Target, a DUF2642 domain-containing protein from Geobacillus: MDFAATFEEQLRRLIGETLQVATDNNLIEGQLTDVEDGTIEIQAEAGGYERETRTVLIPLTAVNFVREV

Starting nanobody, numbered sequentially like the target: QVQLVESGGGSVQAGGSLRLSCAASGKTSNIFVVGWFRQAPGKEREGVAALITKTGSAYYADSVKGRFTVSLDNAKNTVYLQMNSLKPEDTALYYCAAIEALYKDLSDPSVYAYWGQGTQVTVSA

The predicted pose of the binder on its target:
């Protein structure tokens, strides 16, 4: 059995958590806010000014792993 | 930083049961997944089961579904593999493994960072 089908389901159970999301070239840190249609949504801080966040959309195919901060 | 020790292997007749243990020690609070793998002579190591420690979710290879059960005892930092209705084709060296992150394919042994030494299970006809 291929366990890959559970990756999206397990990420949905982590919605609300602050995670590090690793791609080939990036480590994106932020709150996981949605998992839908093979895409995750991260609210990442855009910088230190006024605590702005930016929505980052990452395809699940680009995600190598996630871990807790 | 994490050490894993399997126990509980042995010989049993077909139809029998065994319970394997995977005792974890060291910096275990960061473990995200514990997996069970097996390797028969001349075959590649294959995933048997996985447990996501944060959620308690368990996943099984189709070949063992309904016969094997994985569980966690947090007080003992020990993961169990209960193997029922054993068949000769279940004969293999069984390993537990752990990783500190959630990867796409939990059946892929290459993503696991920590490994035990293995415990032999032999099922005779």
């Amino acid at each position: 059995m291929d366990f890959a089908a559970t990756f999206e389901e397990q990420l949905r159970r982590l919605i609300g958590e602050t995670l590090q999301v690793a791609t080939d070239n990036n480590l994106i840190e932020g709150q996981l806010t949605d998992v839908e249609d093979g895409t995750i949504e991260i609210q990442a801080e855009a910088g230190g000014y006024e605590r702005e966040t930016r929505t980052v959309l990452i395809p699940l195919t680009a995600v190598n792993f996630v871990r807790e901060v | 930083q994490v050490q894993l020790v399997e126990s509980g292997g042995g010989s049993v007749q077909a139809g029998g049961s065994l319970r394997l243990s995977c005792a974890a020690s060291g910096k275990t609070s960061n473990i995200f997944v514990v997996g069970w793998f097996r390797q028969a002579p001349g075959k590649e190591r294959e995933g048997v089961a996985a447990l996501i420690t944060k959620t308690g979710s368990a996943y099984y290879a189709d070949s063992v579904k309904g016969r094997f059960t994985v569980s966690l005892d947090n007080a003992k930092n020990t993961v169990y593999l209960q193997m029922n209705s054993l068949k000769p084709e279940d004969t293999a060296l069984y390993y537990c493994a752990a990783i500190e992150a959630l990867y796409k394919d939990l059946s892929d042994p290459s993503v696991y960072a920590y490994w035990g030494q293995g415990t032999q299970v032999t099922v005779s006809a």

The site spanned a helical face of the target (F3, T6, F7, Q10, R13, L14), strand residues including E17 and N64 to R67, and nearby loop residues such as M1 and E68. Every structure and outcome here was computed, and none was tested by experiment.

The first step was S57E+K104I. Binder S57 in CDR2 hydrogen-bonded to target R13, while K104 in CDR3 lay against F7 and hydrogen-bonded to the backbone of L60, T61 and V63. This variant was predicted to bind far less tightly than the starting design. It had no reliable placement on the target. Isoleucine cannot make lysine's side-chain hydrogen bonds, but either swap could have been responsible.

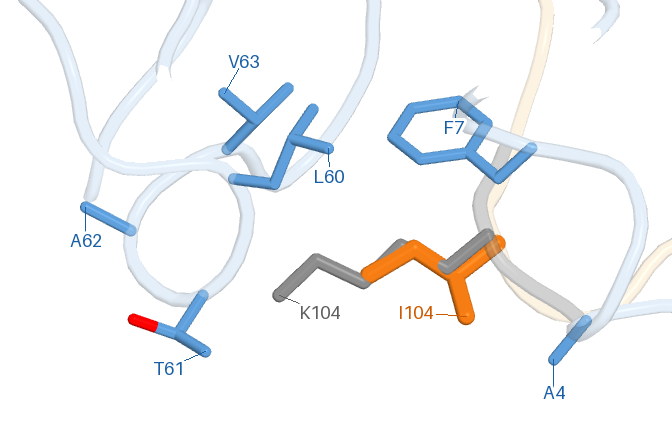
K104I, with the old side chain gray, the new one orange, and target residues including F7, L60, T61 and V63 blue. In every panel, a dashed line is a polar contact in that particular model; the text counts only contacts that most of the models share.

Next came Y59K+K104S, again replacing the CDR3 lysine along with CDR2's Y59, which covered target F3, T6 and Q10. For predicted binding, the pair was detrimental. The complex was too uncertain to yield contacts, though a lysine at 59 might have been unwelcome near target R13.

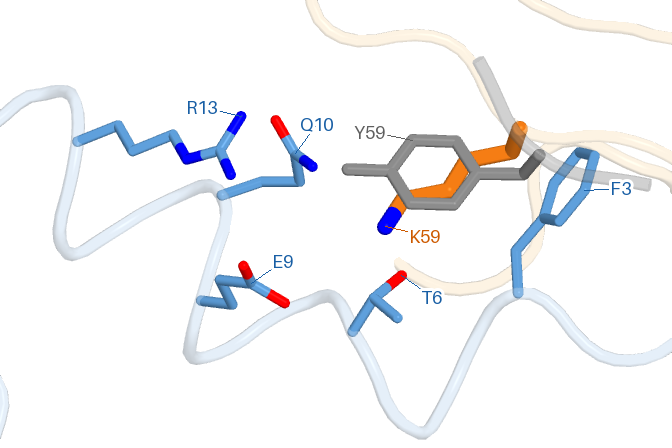
Y59K with target F3, T6, Q10 and R13.

In I52K+L106I, the old binder residues were CDR2's I52, against target Q10, and CDR3's L106, against F3. The computed binding call was a large loss. No dependable arrangement emerged. Putting a charge at a nonpolar contact and moving the branch point beside F3 were both possible costs.

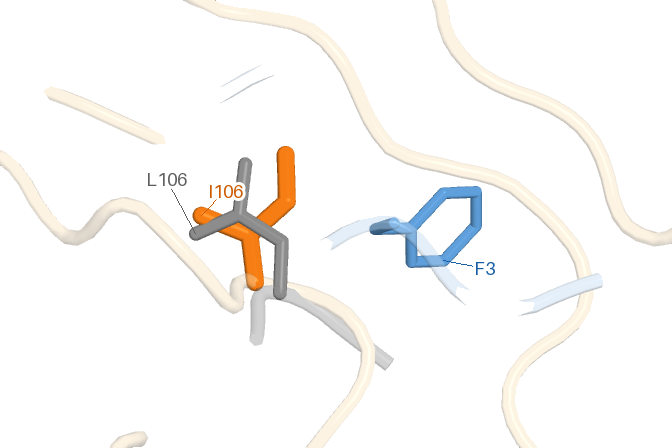
L106I, laid onto the earlier design's pose, with target F3.

S57D+A101W changed the serine bonded to target R13 and a CDR3 alanine touching target F65. Modelled binding afterward was much weaker. The nanobody could not be placed with confidence. Tryptophan may have been too large, though this was also the second pair in which an acid at 57 brought no benefit, despite the neighboring arginine.

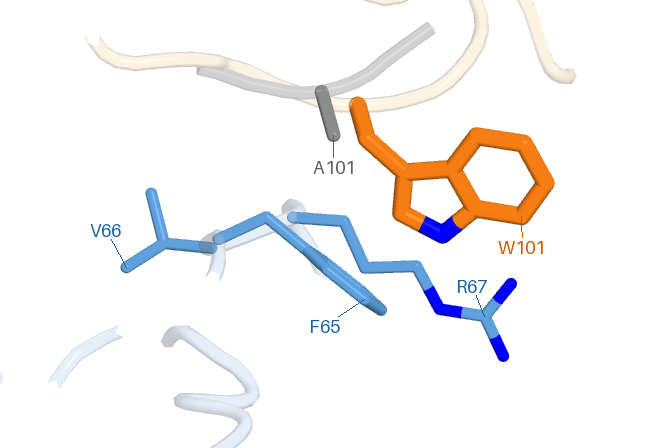
A101W with target F65, V66 and R67.

F32H+Y103D replaced two binder aromatics, F32 in CDR1 against target E68 and Y103 in CDR3 against F65. Under these swaps, expected binding was far worse. The pose was again unresolved. Both swaps added polarity, and aspartate seemed a poor partner for a phenyl ring.

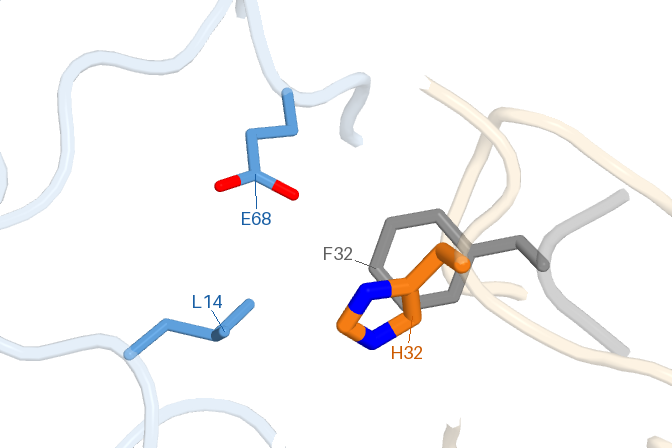
F32H with target L14 and E68.

Y103S changed only the tyrosine resting on target F65. Taken alone, it was predicted to bind less tightly than the running best. Serine merely grazed target F7, N64 and F65. Binder T55 reached target E17 and binder Y60 made a backbone hydrogen bond with M1, while S57 lost its bond to R13. The new contacts apparently could not make up for uncovering F65.

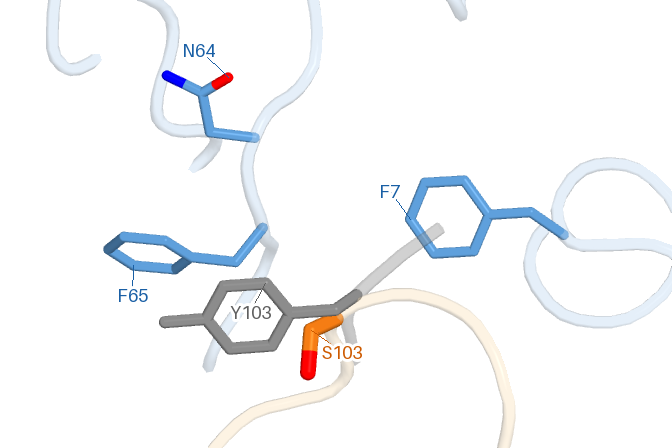
Y103S with target F7, N64 and F65.

S57G removed the binder side chain that hydrogen-bonded to target R13. For predicted binding, this was beneficial, and the variant became the running best. Glycine only brushed R13, and binder T55 gained contact with target L14. Extra room or backbone freedom may have let CDR2 settle against the helix, outweighing the lost bond.

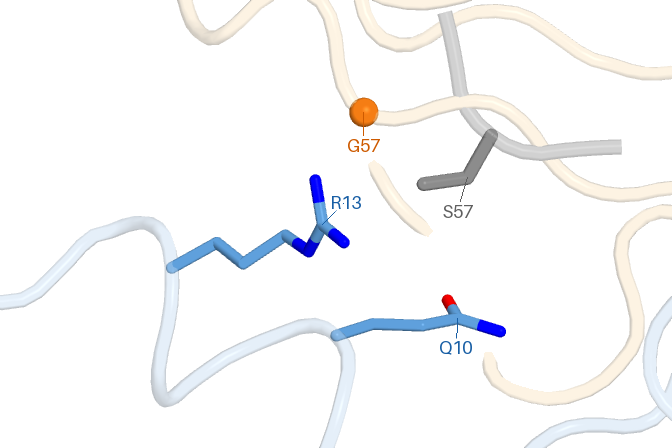
S57G with target Q10 and R13.

K54L+Y103F altered CDR2's K54, which now formed salt bridges with target E17 and E68, and Y103 on F65. The computed call was a large loss against the running best. No trustworthy pose remained. Leaving two acidic residues without their lysine seemed the likelier cause, although the loss of the tyrosine hydroxyl was never tested separately.

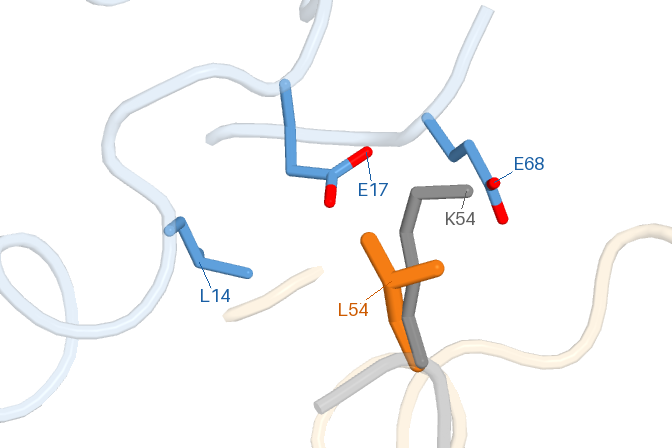
K54L with target L14, E17 and E68.

The next step was Y59N+K104P. In the running best, binder Y59 touched target F3, A5 and Q10, and K104 touched F7 and hydrogen-bonded to the backbone of L60 and V63. Modelled binding afterward was much stronger, and both swaps were carried forward. N59 contacted F3 and T6 and hydrogen-bonded to T6 and Q10, its short amide plausibly suiting these polar helix residues. P104 kept the F7 contact without lysine's hydrogen bonds, and binder L102 lost touch with Q10. Proline may have stiffened CDR3 in a way isoleucine and serine could not, but neither swap could be credited alone.

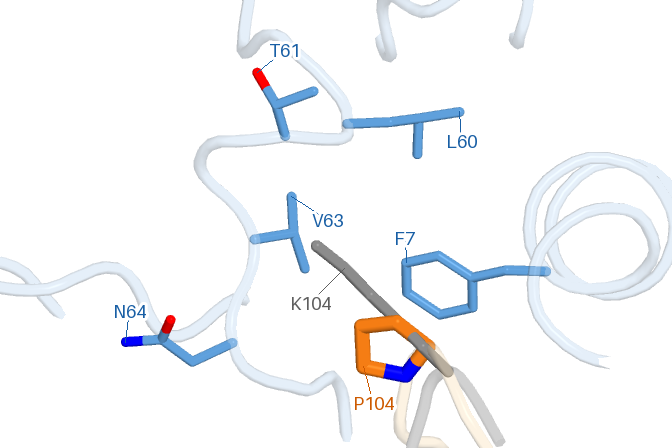
K104P with target F7, L60, T61, V63 and N64.

F32I+L102Y changed binder F32, by then against target L14, R67 and E68, and CDR3's L102, which nestled among F7, L11 and V66 and shared a backbone hydrogen bond with V66. Under this pair, expected binding was far worse. I32 scarcely reached E68. Y102 kept the backbone bond but lay against L14, V66 and E68, leaving F7 and L11, which suggested that the ring did not fit leucine's pocket. Binder K54 and T55 also lost their packing with E17 and L14, respectively.

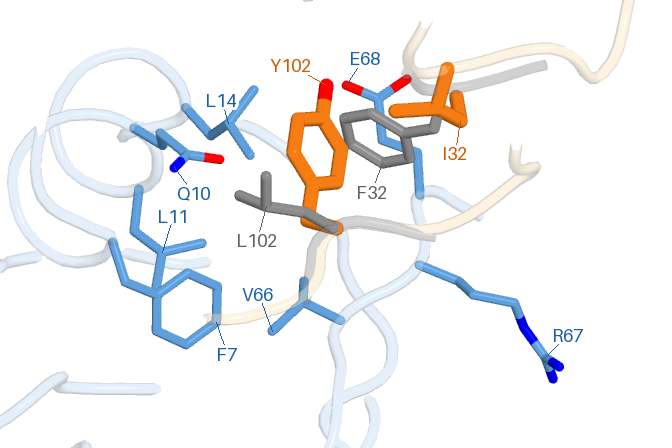
L102Y and F32I with target F7, L11, L14, V66 and E68.

T55L+N59Y replaced the CDR2 threonine against target R13 and L14 and the asparagine bonded to T6 and Q10. The variant was predicted to bind far less tightly than the running best. L55 kept the same neighbors, but Y59 touched A5 and Q10 without either hydrogen bond. Binder F32 lost contact with R67, and K54 its packing with E17. The result was consistent with asparagine mattering at 59, though leucine's bulk could also have contributed.

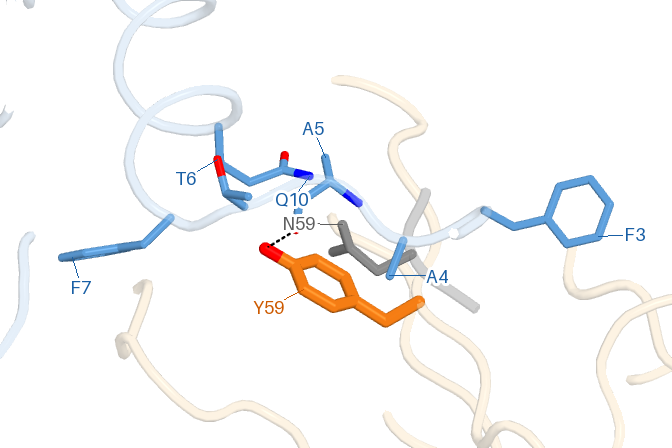
N59Y with target F3, A5, T6 and Q10.

A50L enlarged a CDR2 alanine that touched target F3. For predicted binding, it was detrimental. L50 contacted F3 and A4, and binder L102 regained Q10, but binder N59 and L106 both lost F3. The larger side chain probably crowded out other residues that had shared that ring.

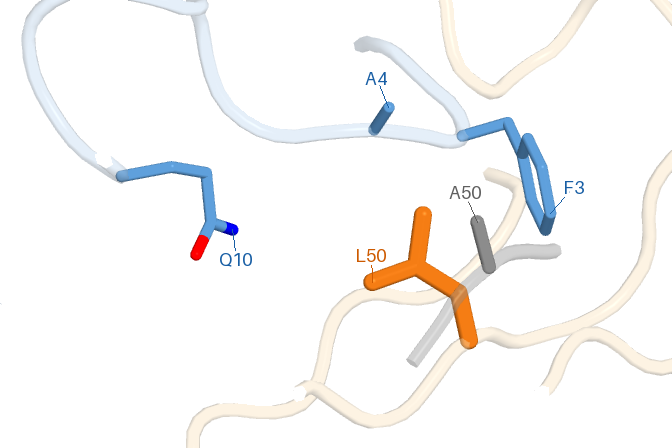
A50L with target F3, A4 and Q10.

F32M replaced the CDR1 ring lying against target L14, R67 and E68. The computed call was essentially no change, and the running best stayed. M32 kept R67 and E68 but not L14, suggesting that a long, flexible nonpolar side chain could stand in for the ring.

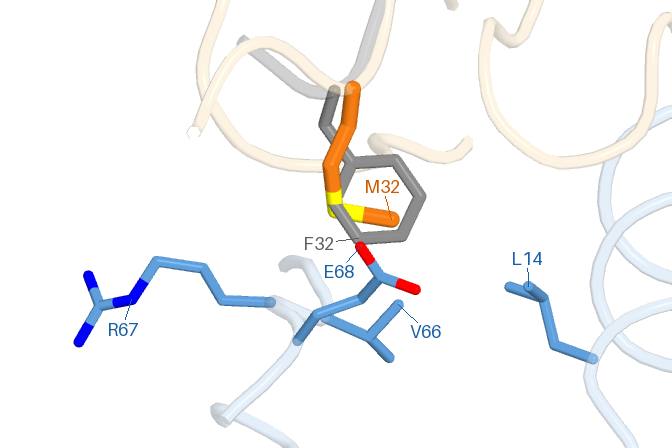
F32M with target L14, R67 and E68.

T55S removed a methyl group from the binder threonine against target R13 and L14. Modelled binding afterward was about the same, and the swap was not kept. S55 made only faint contact with Q10, R13 and L14, so close packing here seemed to contribute little.

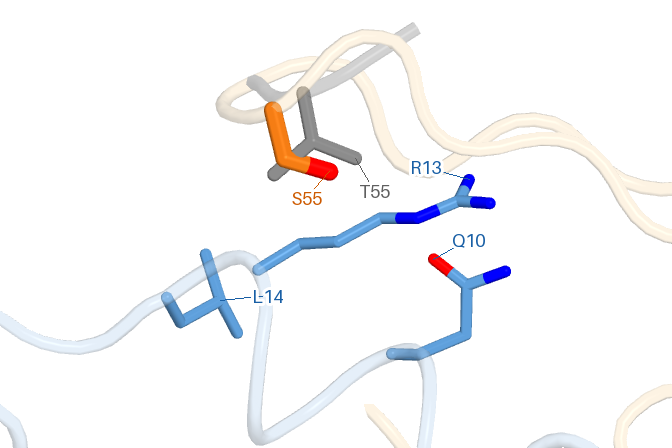
T55S with target Q10, R13 and L14.

Y103M+S107V changed two CDR3 residues, Y103 on target F65 and S107 against M1 and F3. Under these swaps, expected binding was far worse. M103 still touched F65, while V107 kept only F3. Binder L106 lost F3, and L102 regained Q10. As with A50L, added bulk near F3 may have displaced a neighbor, but methionine might also have covered F65 less well than tyrosine.

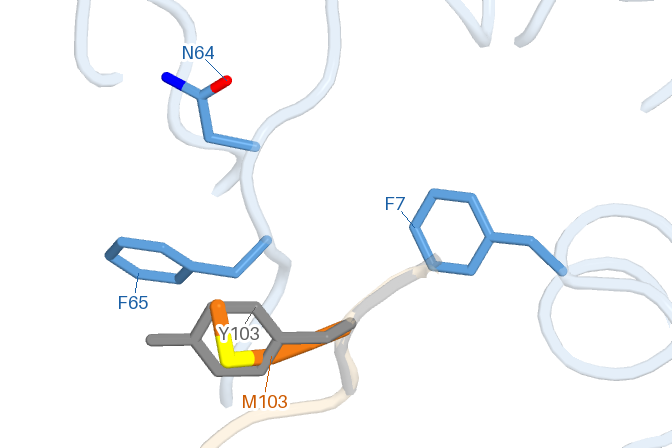
Y103M with target F7, N64 and F65.

I52V+L106R replaced binder I52, against target Q10, and L106, against F3. The variant was predicted to bind more tightly and became the running best. V52 kept the Q10 contact. R106 still lay along F3 and added hydrogen bonds to its backbone and to T6, while binder framework residue D62 bonded to the backbone of M1. Arginine's long stem and polar tip plausibly served both ring and polar groups, as isoleucine could not, though valine's share was unknown.

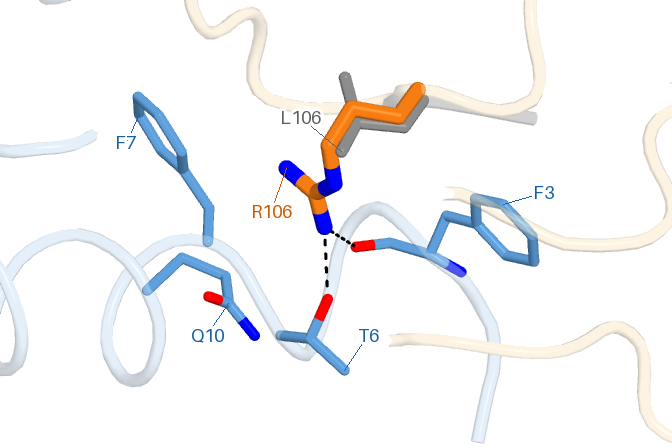
L106R with target F3, T6, F7 and Q10.

The best design overall carried I52V+S57G+Y59N+K104P+L106R. It had a confidently modelled interface and was predicted to bind far better than the start.

Its sequence: QVQLVESGGGSVQAGGSLRLSCAASGKTSNIFVVGWFRQAPGKEREGVAALVTKTGGANYADSVKGRFTVSLDNAKNTVYLQMNSLKPEDTALYYCAAIEALYPDRSDPSVYAYWGQGTQVTVSA

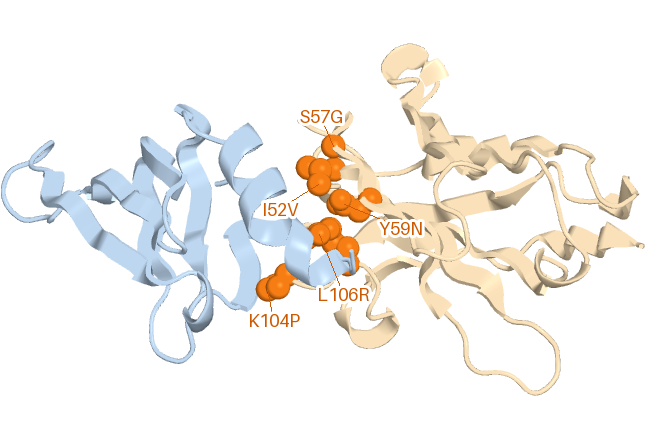
The final complex, with the target pale blue, the binder pale orange, and side chains that differ from the start as orange spheres.

The predictions favored a binder whose CDR3 covered the target's hydrophobic residues: leucine at 102 among F7, L11 and V66, with a backbone bond to V66, tyrosine at 103 on F65, and proline at 104 against F7. Around these they favored matched polar groups, with lysine at 54 between target E17 and E68, asparagine at 59 bonding to T6 and Q10, and arginine at 106 reaching T6 and the F3 backbone. Several of these preferences rested on paired swaps.

Single swaps supported glycine at binder position 57 and alanine over leucine at 50, while 32 accepted phenylalanine or methionine and 55 threonine or serine. The predictions argued against crowding target F3 and against shrinking binder Y103. Less certainly, they disfavored removing the charge at binder position 54, adding an acid at 57, or placing large rings at 101 or 102.